Nanobody substitutions against an archaeal Rieske domain-containing protein

The target, an archaeal Rieske domain-containing protein: MEYGKIWFGEDSESEEEPKRDRTFFERVEHRKYRTPDGDTVKVKITEYEVKILYSNGAVEIISIEKLRVCPECLKEGLLPFTSSHVCPIHGIGTIPYDPDDFYAMEVAFNK

The starting nanobody, numbered sequentially like the target: DVQLQASGGGSVQAGGSLRLSCVASQNVFSFYSSGWYRQVPGSQRERVALIFGENAFYAGSVEGRFTISRDNAKNSIYLQMNNLKPEDSAVYYCRALKYDIYWGQGTQVTVSS

All structures and binding outcomes here are computer predictions, and none is a measurement.

1. What does D100->E do in CDR3 of the starting nanobody? The mutant is predicted to bind better. Neither the aspartate nor the glutamate holds a steady contact with the target, although the nanobody settles into a different pose. The substitution keeps the negative charge and adds one carbon of reach, but no direct contact explains the gain. It is carried forward, and this mutant becomes the reference, the best design so far against which the next is compared.

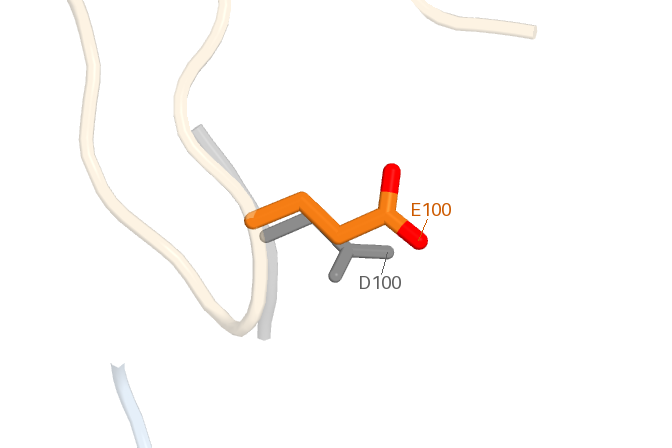
Binder D100->E has no target residue near enough to draw; close-ups show old side chains in gray, new ones in orange and target residues in blue. In every panel, a dashed line is a polar contact in that particular model; a bond that most other predictions lack is treated as absent in the text.

2. How does the nanobody fare with Y32->V in CDR1? The calculation strongly disfavors it. In the reference, Y32 rests against the target's P71 and I95, whereas the mutant yields no reliable model of the complex. Valine is hydrophobic, but it is short and branches close to the backbone, so it probably cannot cover these two nonpolar residues as a broad ring does. Y32 stays.

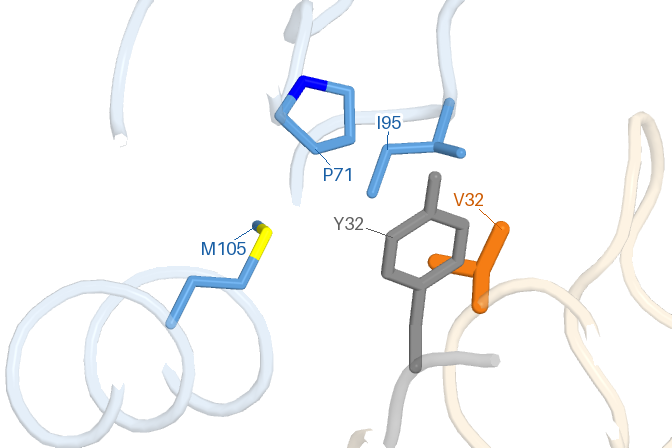
Binder Y32->V is shown with target P71, I95 and M105.

3. What follows from F52->I in CDR2? Binding is predicted to be much worse. F52 lies against A104, M105, A108 and F109 on a target helix, and with isoleucine the nanobody cannot be placed with confidence. The small alanines plausibly leave a shallow surface that suits a flat ring, with methionine and phenylalanine alongside. Hydrophobicity alone appears insufficient, and F52 is kept.

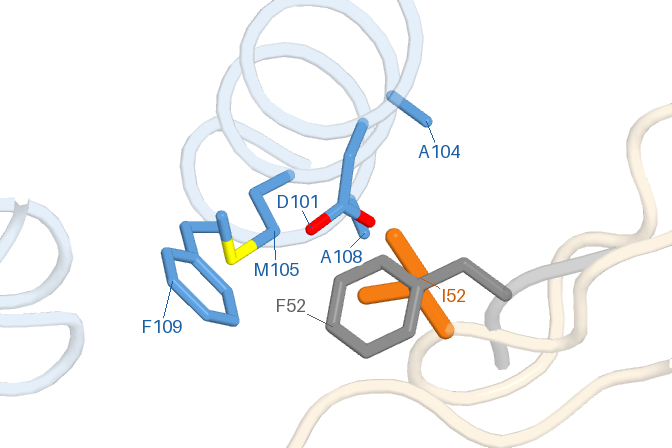
Binder F52->I is shown with target D101, A104, M105, A108 and F109.

4. What is the effect of Y99->R + I101->T, both in CDR3? This mutant is strongly disfavored by the calculation. In the reference, Y99 touches the target's G93 and makes a backbone hydrogen bond to its R68, while I101 leans on the target's P96. No dependable pose remains. An arginine might be repelled by R68, and threonine offers the proline less nonpolar surface, but the two effects cannot be separated. Neither substitution is kept.

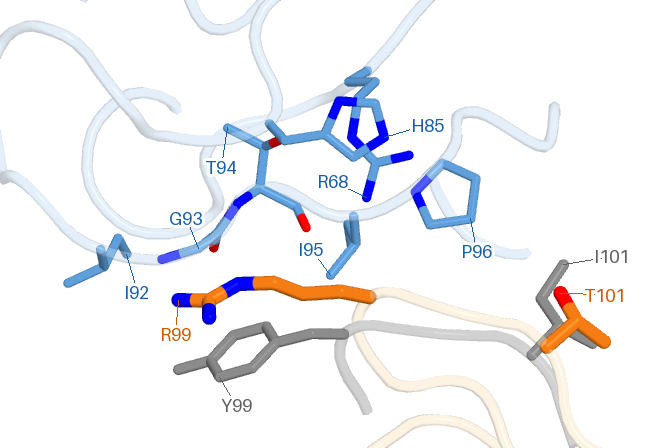
Binder Y99->R + I101->T is laid onto the earlier pose, with target residues including R68, G93, I95 and P96.

5. How does Y58->V in CDR2 compare with the reference? It is predicted to bind worse. Y58 only grazes the target's I6, F8 and F24; valine has no lasting contact, and the pose moves. Even light contact between a ring and these hydrophobic residues may help to orient the nanobody, though such faint contacts make this a tentative explanation. The tyrosine remains.

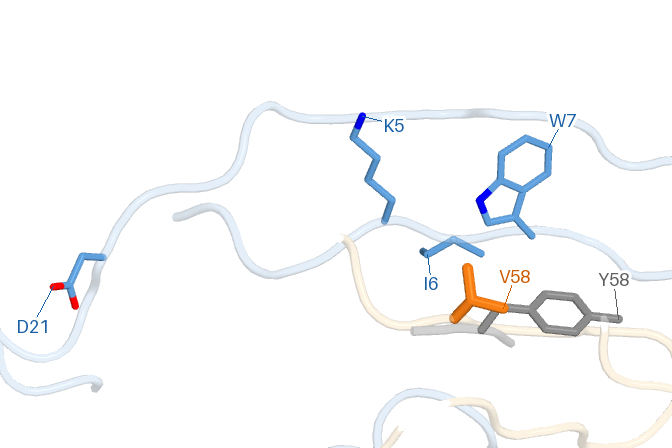
Binder Y58->V is shown with target K5, I6, W7 and D21.

6. What happens with L50->F in CDR2? The calculation disfavors the mutant. L50 sits against the target's F24 and D100, while phenylalanine keeps D100 and exchanges F24 for A104. The pose changes, and the binder's S33 loses its close packing against the target's D101. The larger, stiffer side chain seems to push the partners into a less suitable arrangement, so leucine is retained.

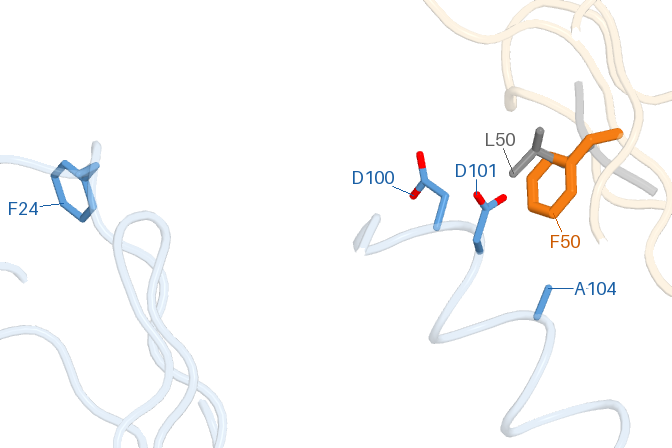
Binder L50->F is shown with target F24, D100, D101 and A104.

7. Where does R95->N in CDR3 leave the design? It is predicted to bind far worse. R95 forms a salt bridge with the target's D101, and the asparagine mutant has no trustworthy pose. Asparagine can make hydrogen bonds, but it has neither the positive charge nor the length of arginine, which probably leaves this acidic residue without an important partner. R95 stays.

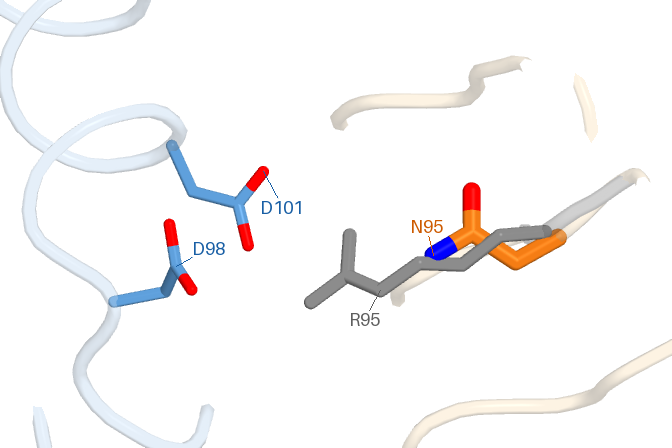
Binder R95->N is laid onto the earlier pose, with target D98 and D101.

8. What comes of Y32->K + A59->M, in CDR1 and CDR2? The pair is heavily disfavored by the calculation. The reference has Y32 on the target's P71 and I95 and A59 against its F8, but the mutant cannot be positioned reliably. Lysine brings a charge to a nonpolar patch, and methionine needs more room than alanine. Losing the ring could suffice, given mutant 2, so little can be concluded about M59. Both are dropped.

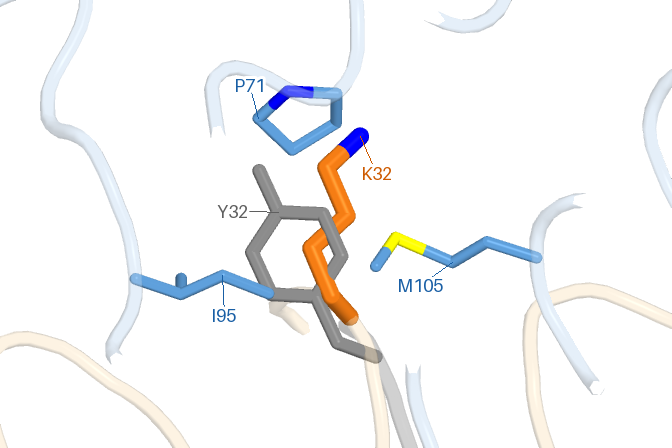
Binder Y32->K is shown with target P71, I95 and M105.

9. What does the calculation make of K98->Y in CDR3? Predicted binding is essentially unchanged. K98 brushes the target's I95, and tyrosine brushes I95 and P96 without settling firmly on either. Since exchanging a positive charge for an aromatic ring matters so little, this side chain probably lies at the margin of the interface. The reference keeps K98.

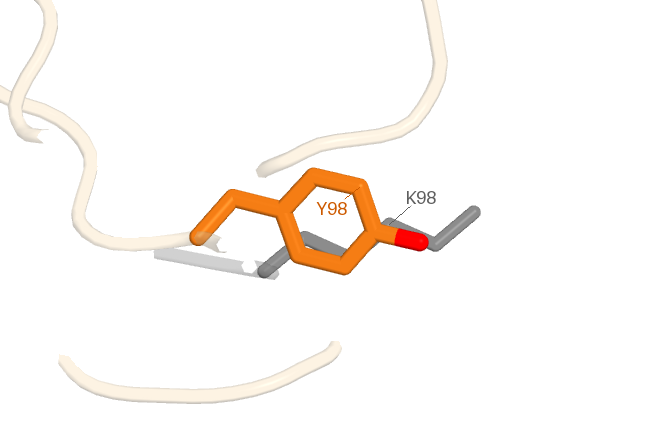
Binder K98->Y is shown with no target residue close enough to draw.

10. How does L50->D + Y99->K, in CDR2 and CDR3, turn out? Much worse binding is predicted. In the reference, L50 meets the target's F24 and D100, and Y99 meets its G93 and, through the backbone, R68. The mutant gives no convincing complex. Each substitution could bring like charges together, aspartate near the target's D100 and lysine near R68, and either or both may be responsible. The reference stands.

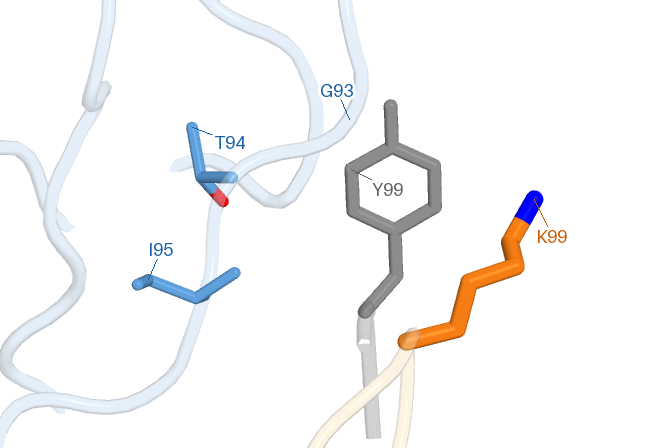
Binder Y99->K is laid onto the earlier pose, with target G93, T94 and I95.

11. What results from S33->E + N55->S, in CDR1 and CDR2? The calculation strongly disfavors this combination. S33 fits against the target's D101 and hydrogen bonds to it, while N55 only skims the target's V107 and A108. The mutant's placement is uncertain. Replacing a small hydroxyl group with a longer, acidic side chain beside an aspartate is the likelier cause, although neither substitution is tested alone. Neither goes forward.

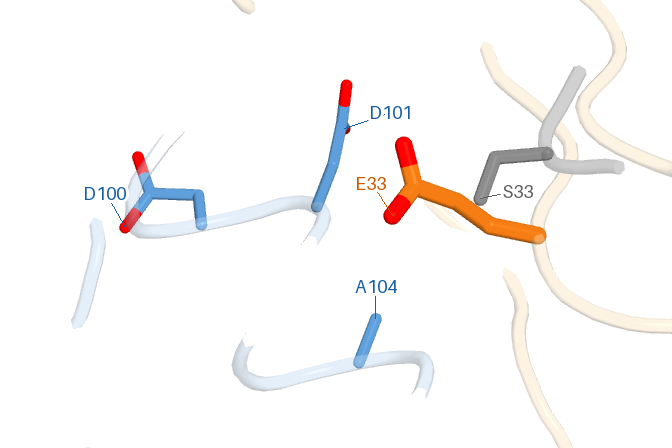
Binder S33->E is shown with target D100, D101 and A104.

12. What is the outcome of A56->T + Y99->S, in CDR2 and CDR3? This mutant is favored by the calculation. Position 56 has no steady target contact with either side chain. S99 gives up the tyrosine's contact with the target's G93 but keeps the hydrogen bond to R68, which uses the backbone and so needs no ring. The pose shifts, and in the new model the binder's E100 forms a salt bridge with R68, while its R95 reaches the target's D98 as well as D101. These pairings may explain the gain, but neither substitution can be credited separately. Both enter the new reference.

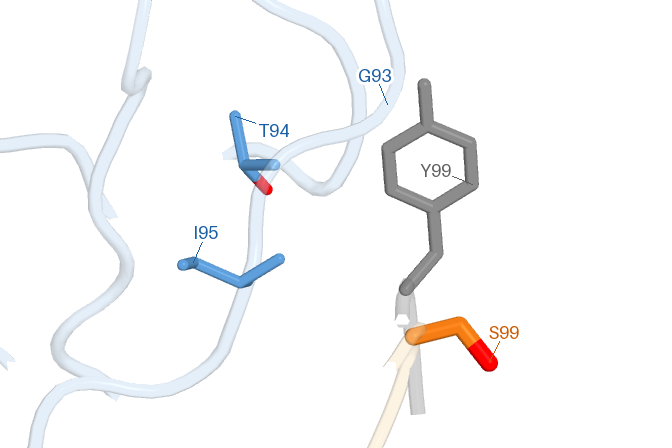
Binder Y99->S is shown with target G93, T94 and I95.

13. How do R95->L + E100->Y in CDR3 affect the new reference? The mutant is predicted to bind much worse. R95 pairs with the target's D98 and D101, and E100 with its R68; after the substitutions, no credible pose is found. Neither leucine nor tyrosine can supply the complementary charge. Mutant 7 suggests that losing R95 could be enough, leaving the share of E100 unknown. Both charged residues stay.

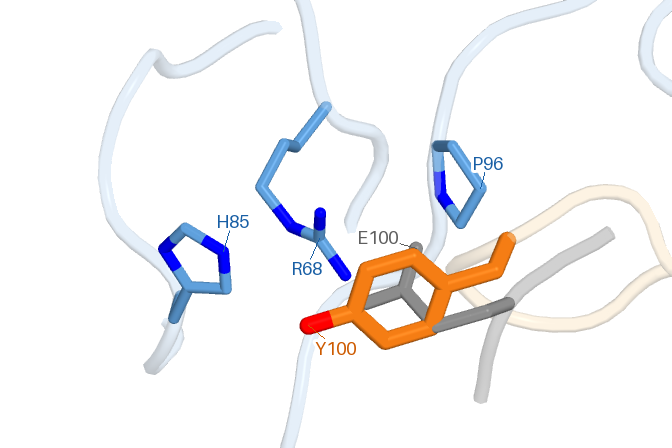
Binder E100->Y is laid onto the earlier pose, with target R68, H85 and P96.

14. What is predicted for Y32->D + Y58->F, in CDR1 and CDR2? Binding is expected to be far worse. Y32 still covers the target's P71 and I95 in the reference, while Y58 now has no steady contact. The mutant cannot be modelled confidently on the target. A short, charged aspartate is a poor match for that nonpolar patch and probably matters more than removing the hydroxyl of Y58, though the pair does not prove it. Both tyrosines remain.

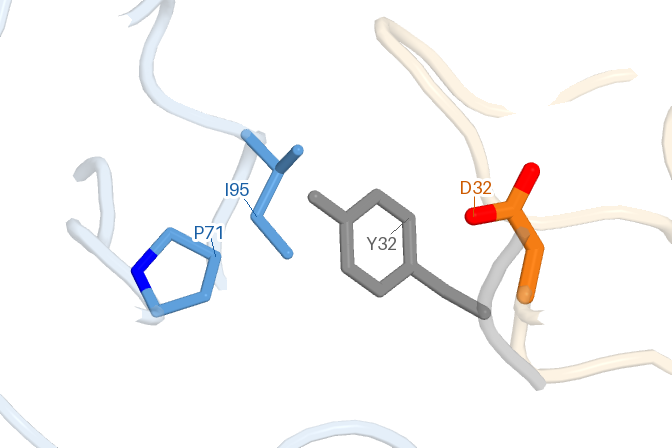
Binder Y32->D is laid onto the earlier pose, with target P71 and I95.

15. What does R95->G do in CDR3? It is strongly disfavored by the calculation. Glycine has no side chain to continue the salt bridges with the target's D98 and D101, and no reliable pose emerges. It may also loosen the base of the loop. Asparagine, leucine and glycine differ greatly, but all lack a positive charge and arginine's reach, which points to those as the features needed here. R95 is kept.

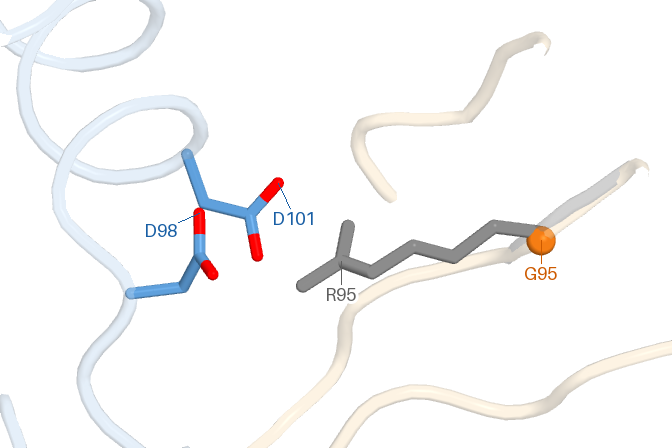
Binder R95->G is laid onto the earlier pose, with target D98 and D101.

16. How does the design respond to F29->S in CDR1? It is predicted to bind much better. Neither residue makes steady contact with the target, and elsewhere the binder's F52 loses its contact with the target's F109. The contacts therefore do not explain the gain. A small polar residue might let CDR1 adopt a more suitable shape, but that is conjecture. This mutant becomes the reference.

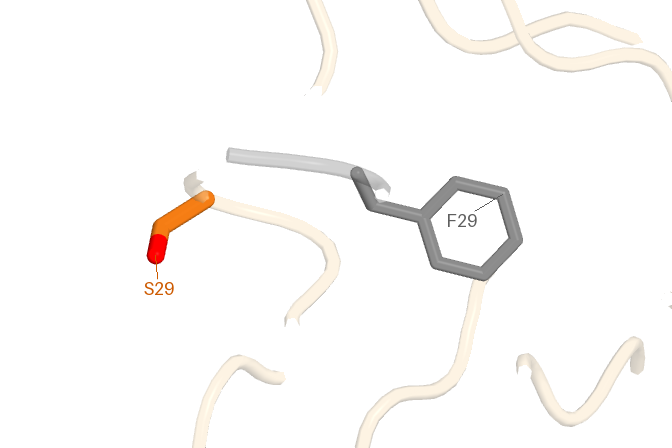
Binder F29->S is shown with the old binder laid onto the new pose and no target residue near enough to draw.

17. What happens with Y32->D + F52->Q, in CDR1 and CDR2? The calculation disfavors the mutant by a wide margin. In the reference, Y32 lies on the target's P71 and I95, and F52 on its A104, M105 and A108. With both rings replaced by polar groups, the complex has no dependable pose. This fits the single substitutions at these positions, which suggest that each patch needs a broad nonpolar surface, but the loss cannot be apportioned. Both rings stay.

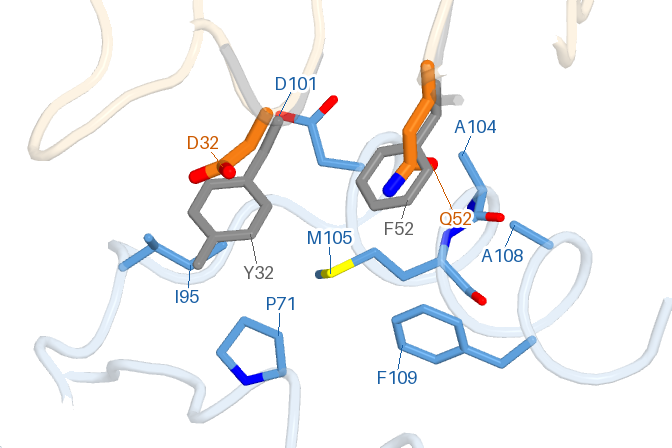
Binder Y32->D + F52->Q is shown with target residues including P71, I95, A104, M105 and A108.

18. How does F52->V + F57->L in CDR2 compare? Predicted binding is much worse. V52 still touches the target's A104 and M105 but loses A108, while L57 keeps the target's Y103 and A104 but loses V107. Both replacements are hydrophobic, yet together they cover less of the helix than the phenylalanines do. That reduced coverage is a plausible cause, although the effect of L57 is not isolated. Neither is carried forward.

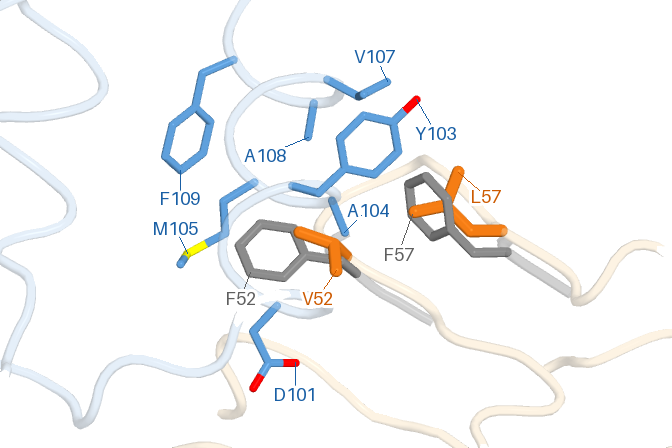
Binder F52->V + F57->L is shown with target residues including Y103, A104, M105, V107 and A108.

The best design overall is mutant 16, which carries F29->S + A56->T + Y99->S + D100->E. It has a confidently modelled interface and is predicted to bind much better than the starting nanobody.

Its sequence is: DVQLQASGGGSVQAGGSLRLSCVASQNVSSFYSSGWYRQVPGSQRERVALIFGENTFYAGSVEGRFTISRDNAKNSIYLQMNNLKPEDSAVYYCRALKSEIYWGQGTQVTVSS

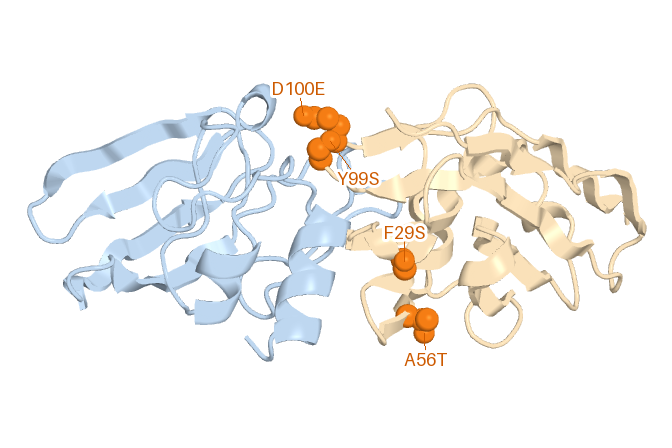
The final complex is shown with the target in pale blue, the binder in pale orange and the side chains that differ from the start as orange spheres.

What does this target want from a binder? The predictions favor aromatic rings over its nonpolar patches: binder Y32 on P71 and I95, F52 on A104, M105 and A108, and F57 on Y103, A104 and V107. Single substitutions support the first two, while F57 is changed only in a pair. The binder's L97 and I101 add aliphatic contact around the target's P96, and leucine is preferred to phenylalanine at binder position 50.

The predictions also favor complementary partners for the target's charges. Binder R95 pairs with D98 and D101, with the small hydroxyl of S33 also bonding to D101. Framework residues R47 and Y37, neither of which is varied, engage the target's D100 through a salt bridge and a hydrogen bond. The target's R68 is met by the binder's E100 and the backbone of S99. Serine is also favored at binder position 29, for reasons the contacts do not reveal.

The calculations argue most clearly against replacing the rings at binder positions 32 and 52 with smaller aliphatic side chains and against removing R95, and less strongly against F50 or V58. On the weaker evidence of paired substitutions, they also discourage acidic side chains at binder positions 33 and 50, beside the target's aspartates, and basic ones at position 99, near its R68.